User: The target is a Holliday junction-specific endonuclease from Eubacteriales, possibly a single domain of it, and the binder is a 71-residue minibinder.

Target: MKNVGKRFEENFKKSISDEYLLYRLKDSPQAFTQSNLTFFTHKNPCDYFLFDGKRGIFYCLELKTTKDKYMTFEKIELDDTQPRKIIHKHQILSLQEYSIYKNVYPCFVFNFRSEDIGIERTYMQYIGDFMKMYHGLNKSSFNEIDLMSYHAIKIKGNKKRVNYYWNLTEFFETNDFNKEK

Starting binder: MEELEKRMELVEEFKELLEAFKKFRDKVVSRGEANPSTVKALDQAYNFLKALYNEAQRELEEYKEELRERQ

A model of the two together, with the target as the first chain:
Amino acid sequence: MKNVGKRFEENFKKSISDEYLLYRLKDSPQAFTQSNLTFFTHKNPCDYFLFDGKRGIFYCLELKTTKDKYMTFEKIELDDTQPRKIIHKHQILSLQEYSIYKNVYPCFVFNFRSEDIGIERTYMQYIGDFMKMYHGLNKSSFNEIDLMSYHAIKIKGNKKRVNYYWNLTEFFETNDFNKEK
Amino acid sequence: MEELEKRMELVEEFKELLEAFKKFRDKVVSRGEANPSTVKALDQAYNFLKALYNEAQRELEEYKEELRERQ
């Protein structure tokens, strides 16, 4: 029995043509401090690396899915535990950190499910545009209207029997993420 | 003990990623679809992945050295 989040990831992976390399990253090890030394621990920046071989573009992707009409995010400046937030501050910070590399394009992929009518709406948003939305909102959540106002780009898709399919080749060919940096 | 295994797994993960990326690059080049700027971008991505691998490897060795000094 598969959970809904794993189904979205599997359908997203199946939508990738062999013109791309999609690689799933594992969990990062913990930081470790001993005596006067702090061990610097490399943290994986995202869920997936996606390489576009046709255009030579490298993406770091963090995938999020919900059955609600909104997604919640943690505030970076708050130290306290922030319960019930889907987008964690370490994920935001990791994507921001890797945006400094010239050929690396960190993005969120947001999937909104309306399972009662069999529709899934999916958007890709560059981390820079996410941060503009983060600072422009007076709340710790966003909906699809907010995403469209902050330059998220909808990925066209169709349902085939019980699974959703995304036309990712067309999406990447028609959108120029090189200009977003 | 468990932390050591996780750090070793991270190094292996990046090694596997580098190998997968190299195969991917070779496939793209063999198809004749890559112009020089695309090949350059793929090489820059490889160098980035190699830097991640080297960092993980350095952190693993530093962790091992600290464990030996504390026994």

Where does the binder sit?

Model: Its two helices cover a hydrophobic patch on the target's strands, including Leu21, Tyr23, Phe49, Phe51 and Phe58, and reach loop residues such as Pro29, Phe32 and His42. All structures and binding effects here are computed by a predictive model, not measured in a laboratory.

User: What does the binder edit Leu17→Ile do?

Model: Leu17, in the first helix, rests against target Tyr23 and Phe49. The variant is predicted to bind more weakly, so the start remains the running best. No reliable pose emerges; isoleucine's branch near the backbone may fit this spot poorly.

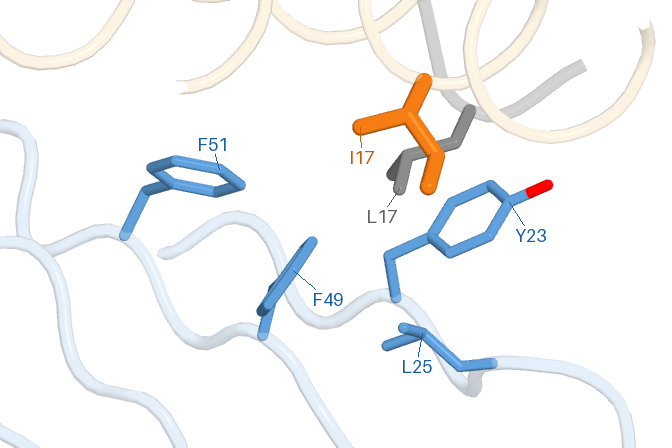
Leu17→Ile, with the old side chain gray, the new one orange, and target Tyr23, Leu25, Phe49 and Phe51 blue. Only one of the repeated predictions is pictured each time, with dashes for its possible hydrogen bonds; only those that persist from model to model count as bonds in the text.

User: And Val28→Lys?

Model: Val28, later in that helix, touches target Gly53. Predicted binding is about unchanged, and the edit is dropped. Lysine only grazes target Glu19, while the binder shifts, gaining some contacts and losing others, which may offset each other.

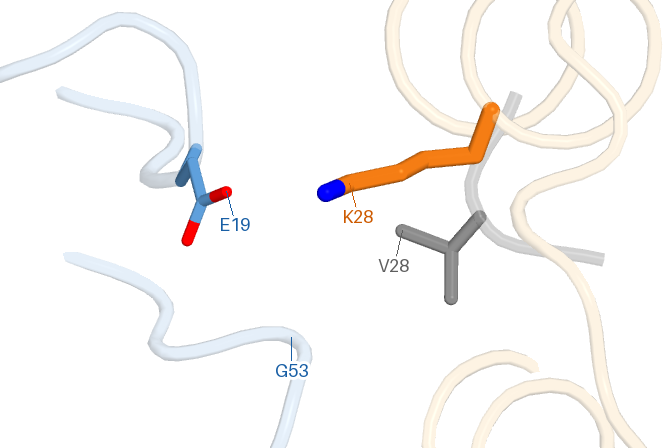
Val28→Lys beside target Glu19 and Gly53.

User: What about Arg7→Tyr?

Model: Arg7, early in the first helix, touches target Pro29 and hydrogen-bonds to Thr41. This variant is predicted to bind more tightly and becomes the running best. Tyrosine keeps Pro29 and adds target Phe40, which binder Tyr63 now also meets, while binder Glu59 bonds to Thr41. A ring probably suits this aromatic loop.

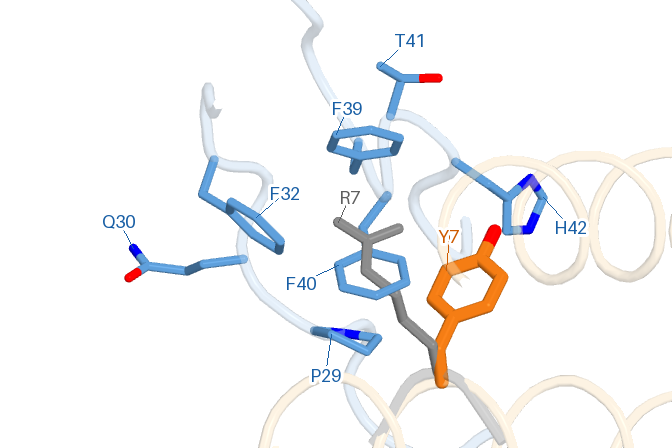
Arg7→Tyr among target Pro29, Phe40, Thr41 and their neighbors.

User: What happens with Glu13→Arg + Phe48→Trp + Tyr63→Arg?

Model: Glu13 lies against target Tyr23, Leu25 and Lys26. In the second helix, Phe48 meets target Phe58, Tyr98 and Tyr101, and Tyr63 meets target Phe32, Phe39 and Phe40. The predicted effect is strongly negative, so the running best stands. The binder cannot be placed reliably. Charge reversal near Lys26, crowding or lost aromatic packing could each contribute.

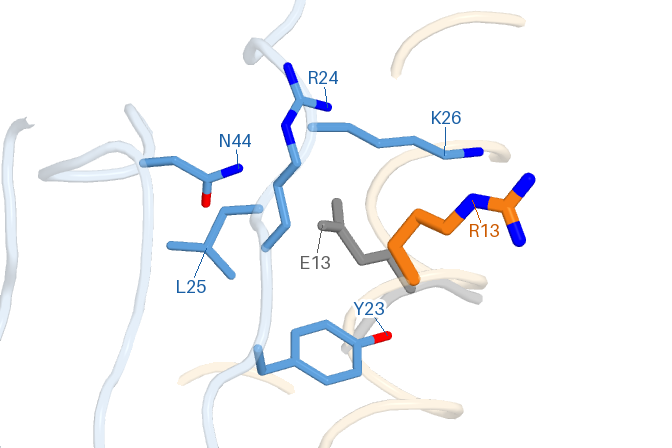
Glu13→Arg near target Tyr23, Leu25 and Lys26, with the variant laid onto the earlier pose.

User: And Glu16→Tyr + Ala20→Met + Arg31→Phe?

Model: Along the first helix, Glu16 brushes target Tyr23, Ala20 brushes target Leu21, and Arg31 forms a salt bridge with target Asp18. The variant is predicted to bind much more weakly and is discarded. Its pose is uncertain, leaving added bulk and the lost salt bridge as possible causes.

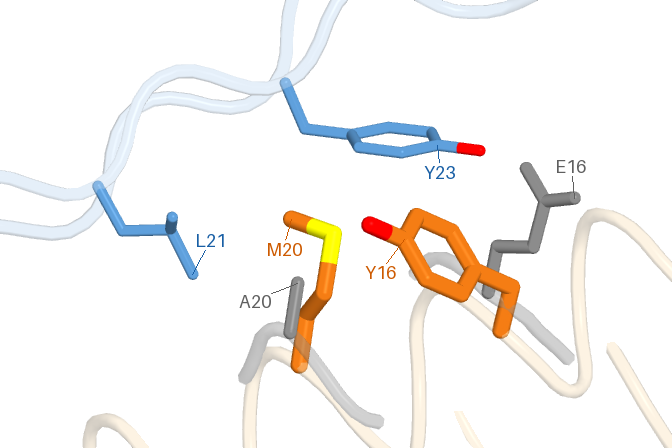
Ala20→Met and Glu16→Tyr beside target Leu21 and Tyr23.

User: How about Glu2→Thr + Glu13→Gln + Leu52→Met?

Model: Glu2, at the binder's tip, has no steady partner. Glu13 hydrogen-bonds with target Tyr23 and the Lys26 backbone, and Leu52, in the second helix, touches target Phe49 and Tyr98. The predicted effect is positive, and all three edits carry forward. Gln13 keeps the old contacts and adds a hydrogen bond to target Asn44, Met52 keeps leucine's partners, and Thr2 stays free. The new bond may help, but no edit is isolated.

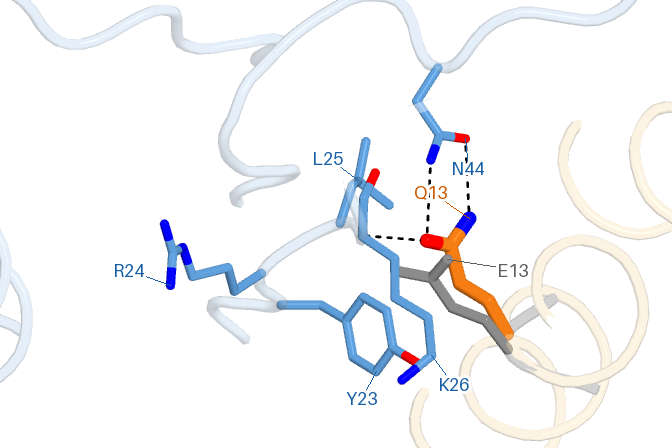
Glu13→Gln with target Tyr23, Lys26 and Asn44.

User: What does Glu16→Ala + Leu17→Phe + Ala56→Arg do?

Model: Glu16 now hydrogen-bonds to target Tyr23, Leu17 sits against target Tyr23 and Phe49, and Ala56, in the second helix, has no lasting contact. Predicted binding is far weaker, and none is kept. No dependable pose is found. Phenylalanine may overfill leucine's space, though the other edits could also matter.

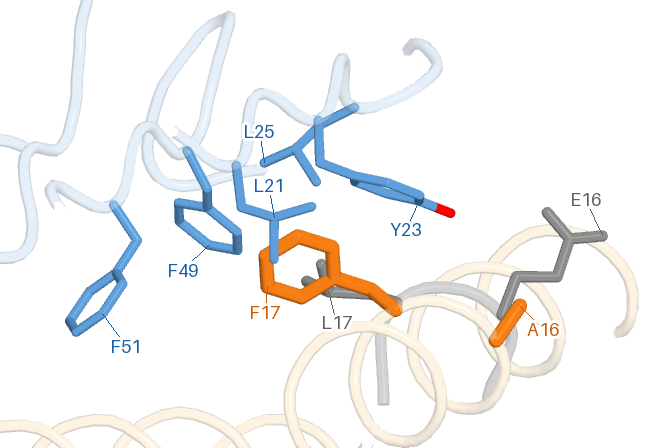
Leu17→Phe and Glu16→Ala near target Tyr23, Phe49 and Phe51.

User: And Tyr7→Leu + Phe48→Ile + Leu49→Tyr?

Model: Tyr7 touches target Pro29 and Phe40, Phe48 meets target Phe58, Tyr98 and Tyr101, and binder Leu49 lies against target Phe49, Phe51 and Phe58. This combination is predicted to bind much more weakly, so the running best holds. Without a trustworthy pose, removing two rings and crowding another into the central patch are only candidate explanations.

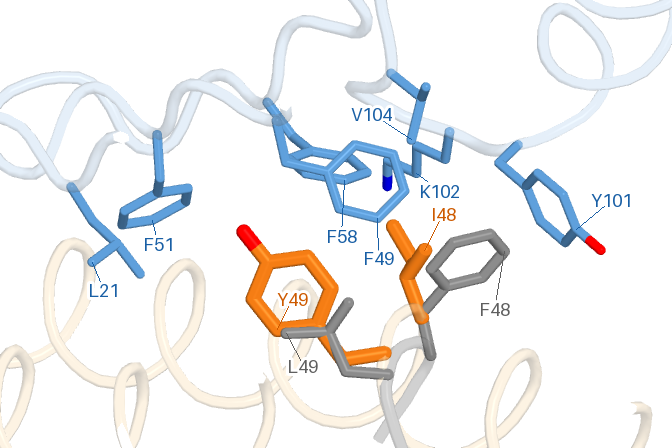
Leu49→Tyr and Phe48→Ile near target Phe49, Phe51, Phe58 and Tyr101.

User: What about Ala45→His?

Model: Ala45, in the second helix, scarcely reaches target Phe51 and Phe58. The variant is predicted to bind more tightly and becomes the running best. Histidine presses against both rings and target Asn103, and hydrogen-bonds to the target's Gly56 backbone. It probably fills spare room where the hydrophobic patch meets polar groups.

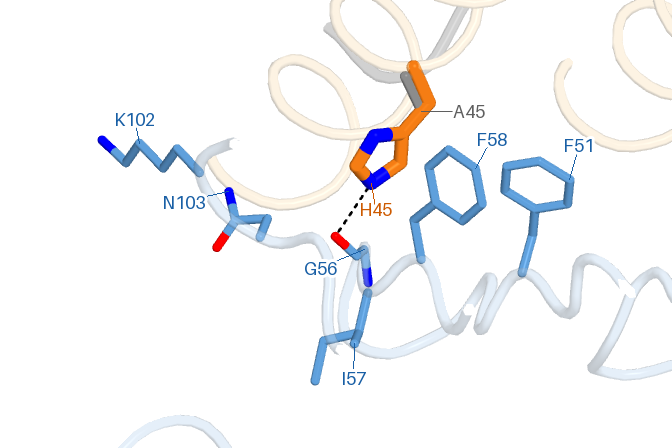
Ala45→His among target Phe51, Gly56, Phe58 and Asn103.

User: And Leu17→Tyr?

Model: Leu17 still contacts target Tyr23 and Phe49. The predicted effect is strongly negative, so leucine stays. The model offers no reliable placement; a large ring with a hydroxyl may be a poor match for a snug hydrophobic space.

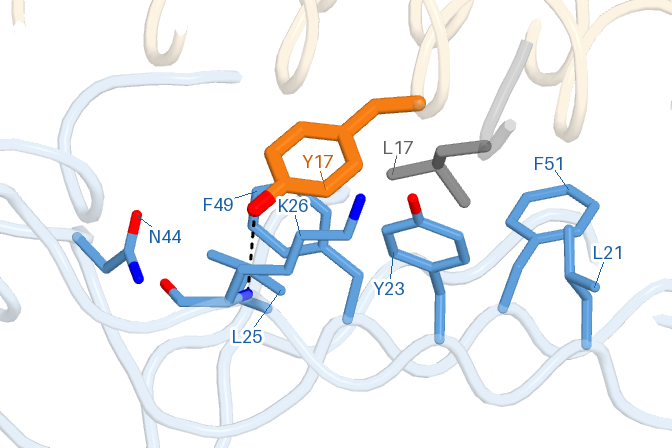
Leu17→Tyr near target Tyr23, Leu25 and Phe49.

User: How does Lys6→Tyr + Leu10→Met + Val28→Trp fare?

Model: These first-helix residues touch target Pro29, His42 and Gly53, respectively. The variant is predicted to bind more tightly, and all three edits join the running best. Tyr6 lies against target Pro29, Phe32 and His42, hydrogen-bonding to Ser28 and the His42 backbone. Met10 turns to target Lys26, and Trp28 covers target Glu19, Gly53 and Lys54. Broader coverage of the loops plausibly helps, though the credit is shared.

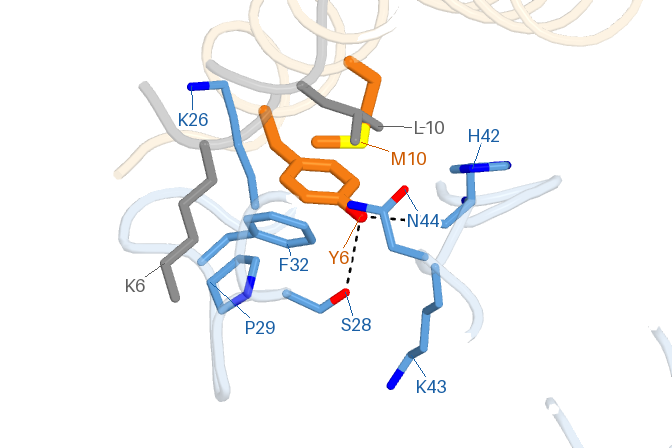
Lys6→Tyr and Leu10→Met with target Lys26, Ser28, Pro29, Phe32 and His42.

User: What about Leu17→Ser?

Model: Leucine's partners remain target Tyr23 and Phe49. Predicted binding is much weaker, and the edit is dropped. The binder adopts a different pose, with serine just grazing Tyr23. Since smaller, larger and differently branched replacements all fare worse, this spot probably needs both leucine's shape and its hydrophobicity.

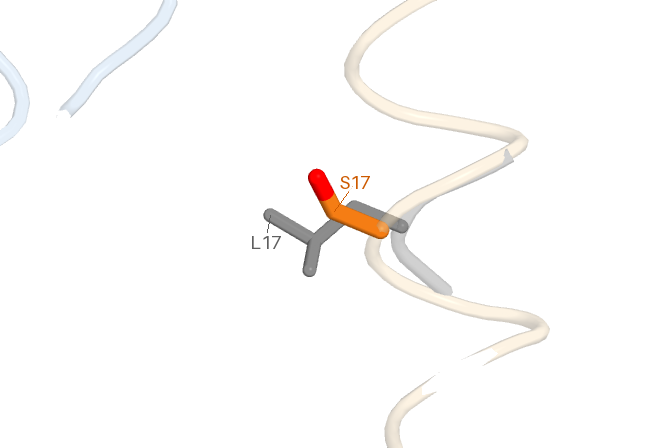
Leu17→Ser, with the old binder laid onto the new pose and no target residue close enough to draw.

User: And Tyr7→Phe + Phe48→Tyr + Glu62→Lys?

Model: Tyr7 now only brushes target Phe40 and Thr41. Phe48 meets target Phe58, Tyr98 and Tyr101, and Glu62, late in the second helix, touches target Phe39. The predicted effect is neutral, so the running best stays. Phe7 contacts target Phe39 and Thr41, Tyr48 meets target Tyr101 and Val104 and bonds to the Lys102 backbone, and Lys62 has no steady partner. Gains and losses may cancel.

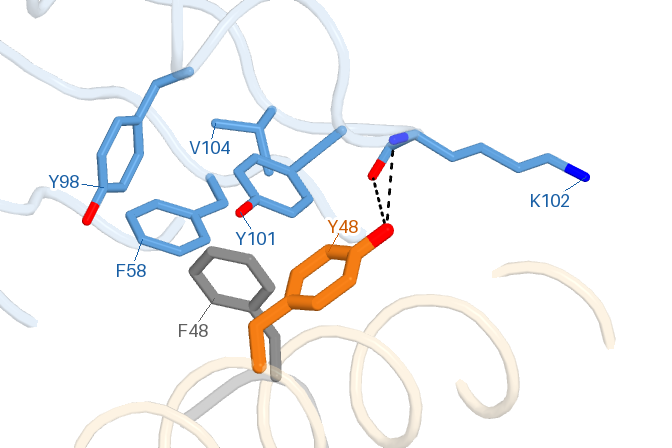
Phe48→Tyr among target Phe58, Tyr98, Tyr101, Lys102 and Val104.

User: What does Met10→Asp do?

Model: Met10 leans on target Lys26. Predicted binding is about the same, and methionine is retained. Aspartate only skims target His42 and Asn44, and binder Tyr6 loses its bond to target Ser28, suggesting that neither this bond nor methionine's packing is essential.

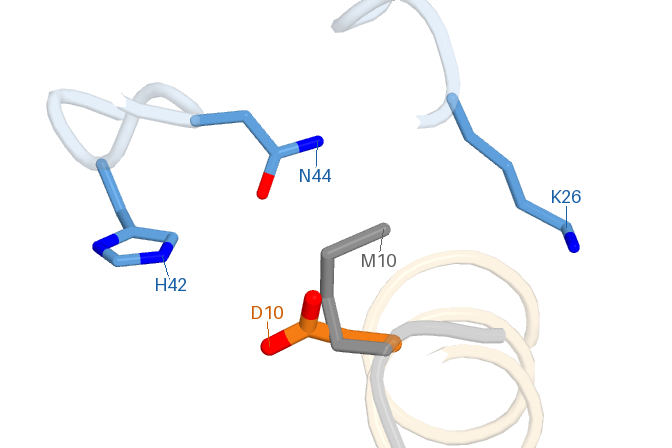
Met10→Asp near target Lys26, His42 and Asn44.

User: How about Trp28→Ser + Phe48→Met + Glu59→Leu?

Model: Trp28 covers target Glu19, Gly53 and Lys54, Phe48 meets target Phe58, Tyr98 and Tyr101, and Glu59 grazes target His42. No clear change is predicted, so these edits are left behind. Ser28 retains only Gly53, Met48 keeps phenylalanine's partners and adds target Val104, and Leu59 settles against His42. Either tryptophan matters little or the other edits compensate.

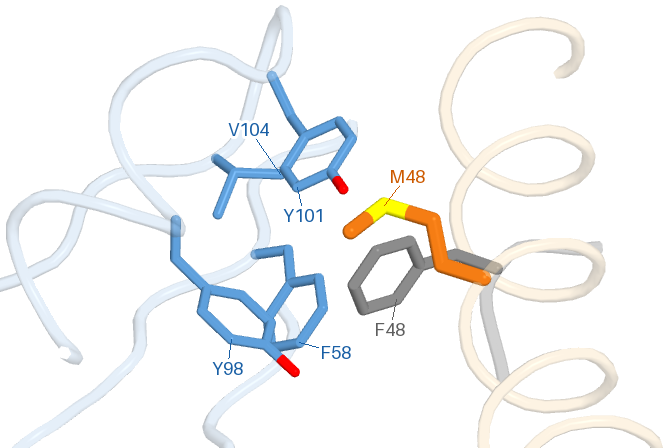
Phe48→Met with target Phe58, Tyr98, Tyr101 and Val104.

User: And Glu62→Asp?

Model: Glu62 rests against target Phe39. The predicted effect is neutral, leaving the running best in place. The shorter aspartate loses that contact, and binder Gln44 loses its hydrogen bond to target Asn103, so both seem dispensable.

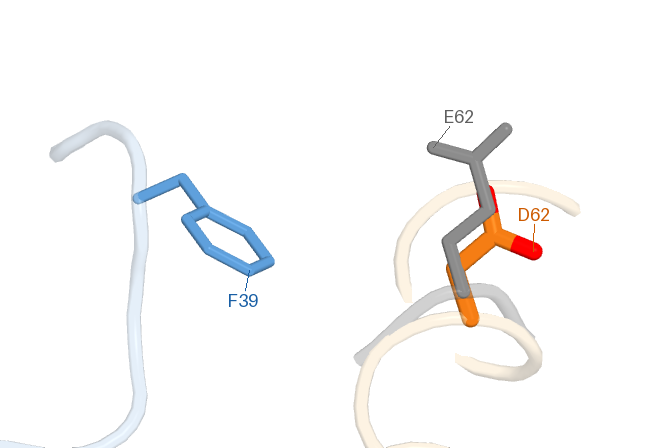
Glu62→Asp beside target Phe39.

User: What happens with Met10→Gln + Glu59→Lys + Leu67→Gln?

Model: Met10 touches target Lys26, Glu59 brushes target His42, and Leu67, near the second helix's end, has no steady partner. Predicted binding is essentially unchanged, and nothing carries forward. Gln10 grazes target Asn44, Lys59 and Gln67 make no lasting contact, and the bonds to target Ser28 and Asn103 disappear. These positions probably contribute little.

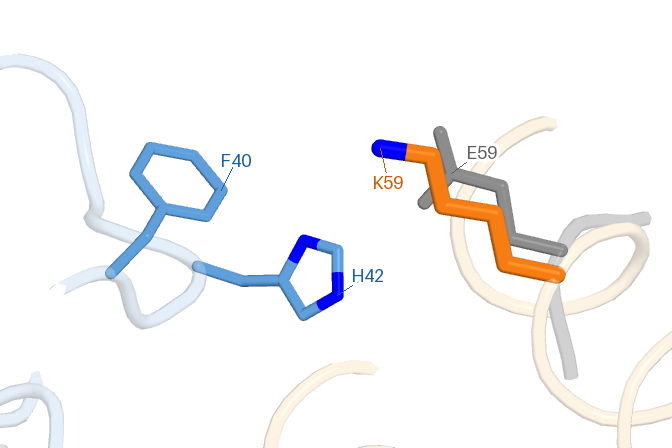
Glu59→Lys near target Phe40 and His42.

User: Which design is best overall?

Model: The one carrying Glu2→Thr + Lys6→Tyr + Arg7→Tyr + Leu10→Met + Glu13→Gln + Val28→Trp + Ala45→His + Leu52→Met. It is predicted to bind far more tightly than the start, with a confidently modelled interface.

Its sequence: MTELEYYMEMVEQFKELLEAFKKFRDKWVSRGEANPSTVKALDQHYNFLKAMYNEAQRELEEYKEELRERQ

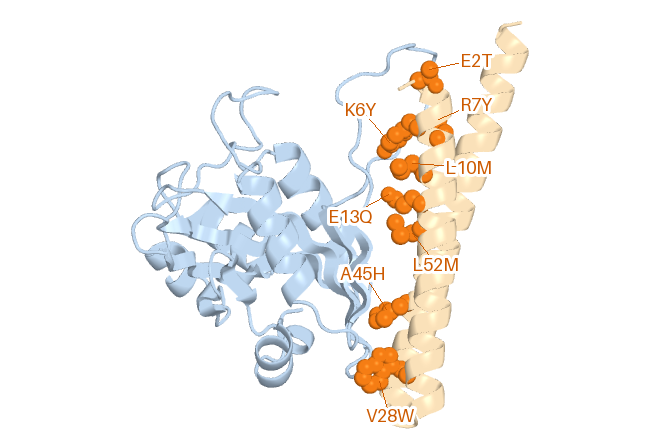
The final complex, with the target pale blue, the binder pale orange, and side chains that differ from the start as orange spheres.

User: What does this target want from a binder?

Model: The predictions favor a closely fitted hydrophobic face over the target's strands, built from binder Leu17, Phe21, Phe24, Phe48, Leu49 and Met52. Position 17 is the clearest case, with leucine preferred to every replacement tried. Phe21 and Phe24 are supported by contacts alone, while position 48 accepts tyrosine or methionine alongside other edits.

Around that face, they favor side chains that pack and can hydrogen-bond. Binder His45 and Tyr7 each help as single edits, whereas Gln13 and Tyr6 appear only within favorable combinations. Positions 10, 28, 59, 62 and 67 look tolerant.

They argue against changing Leu17 and, less specifically, against combinations that add bulk at binder positions 16, 20, 48 or 49 while removing aromatic loop contacts or a salt bridge.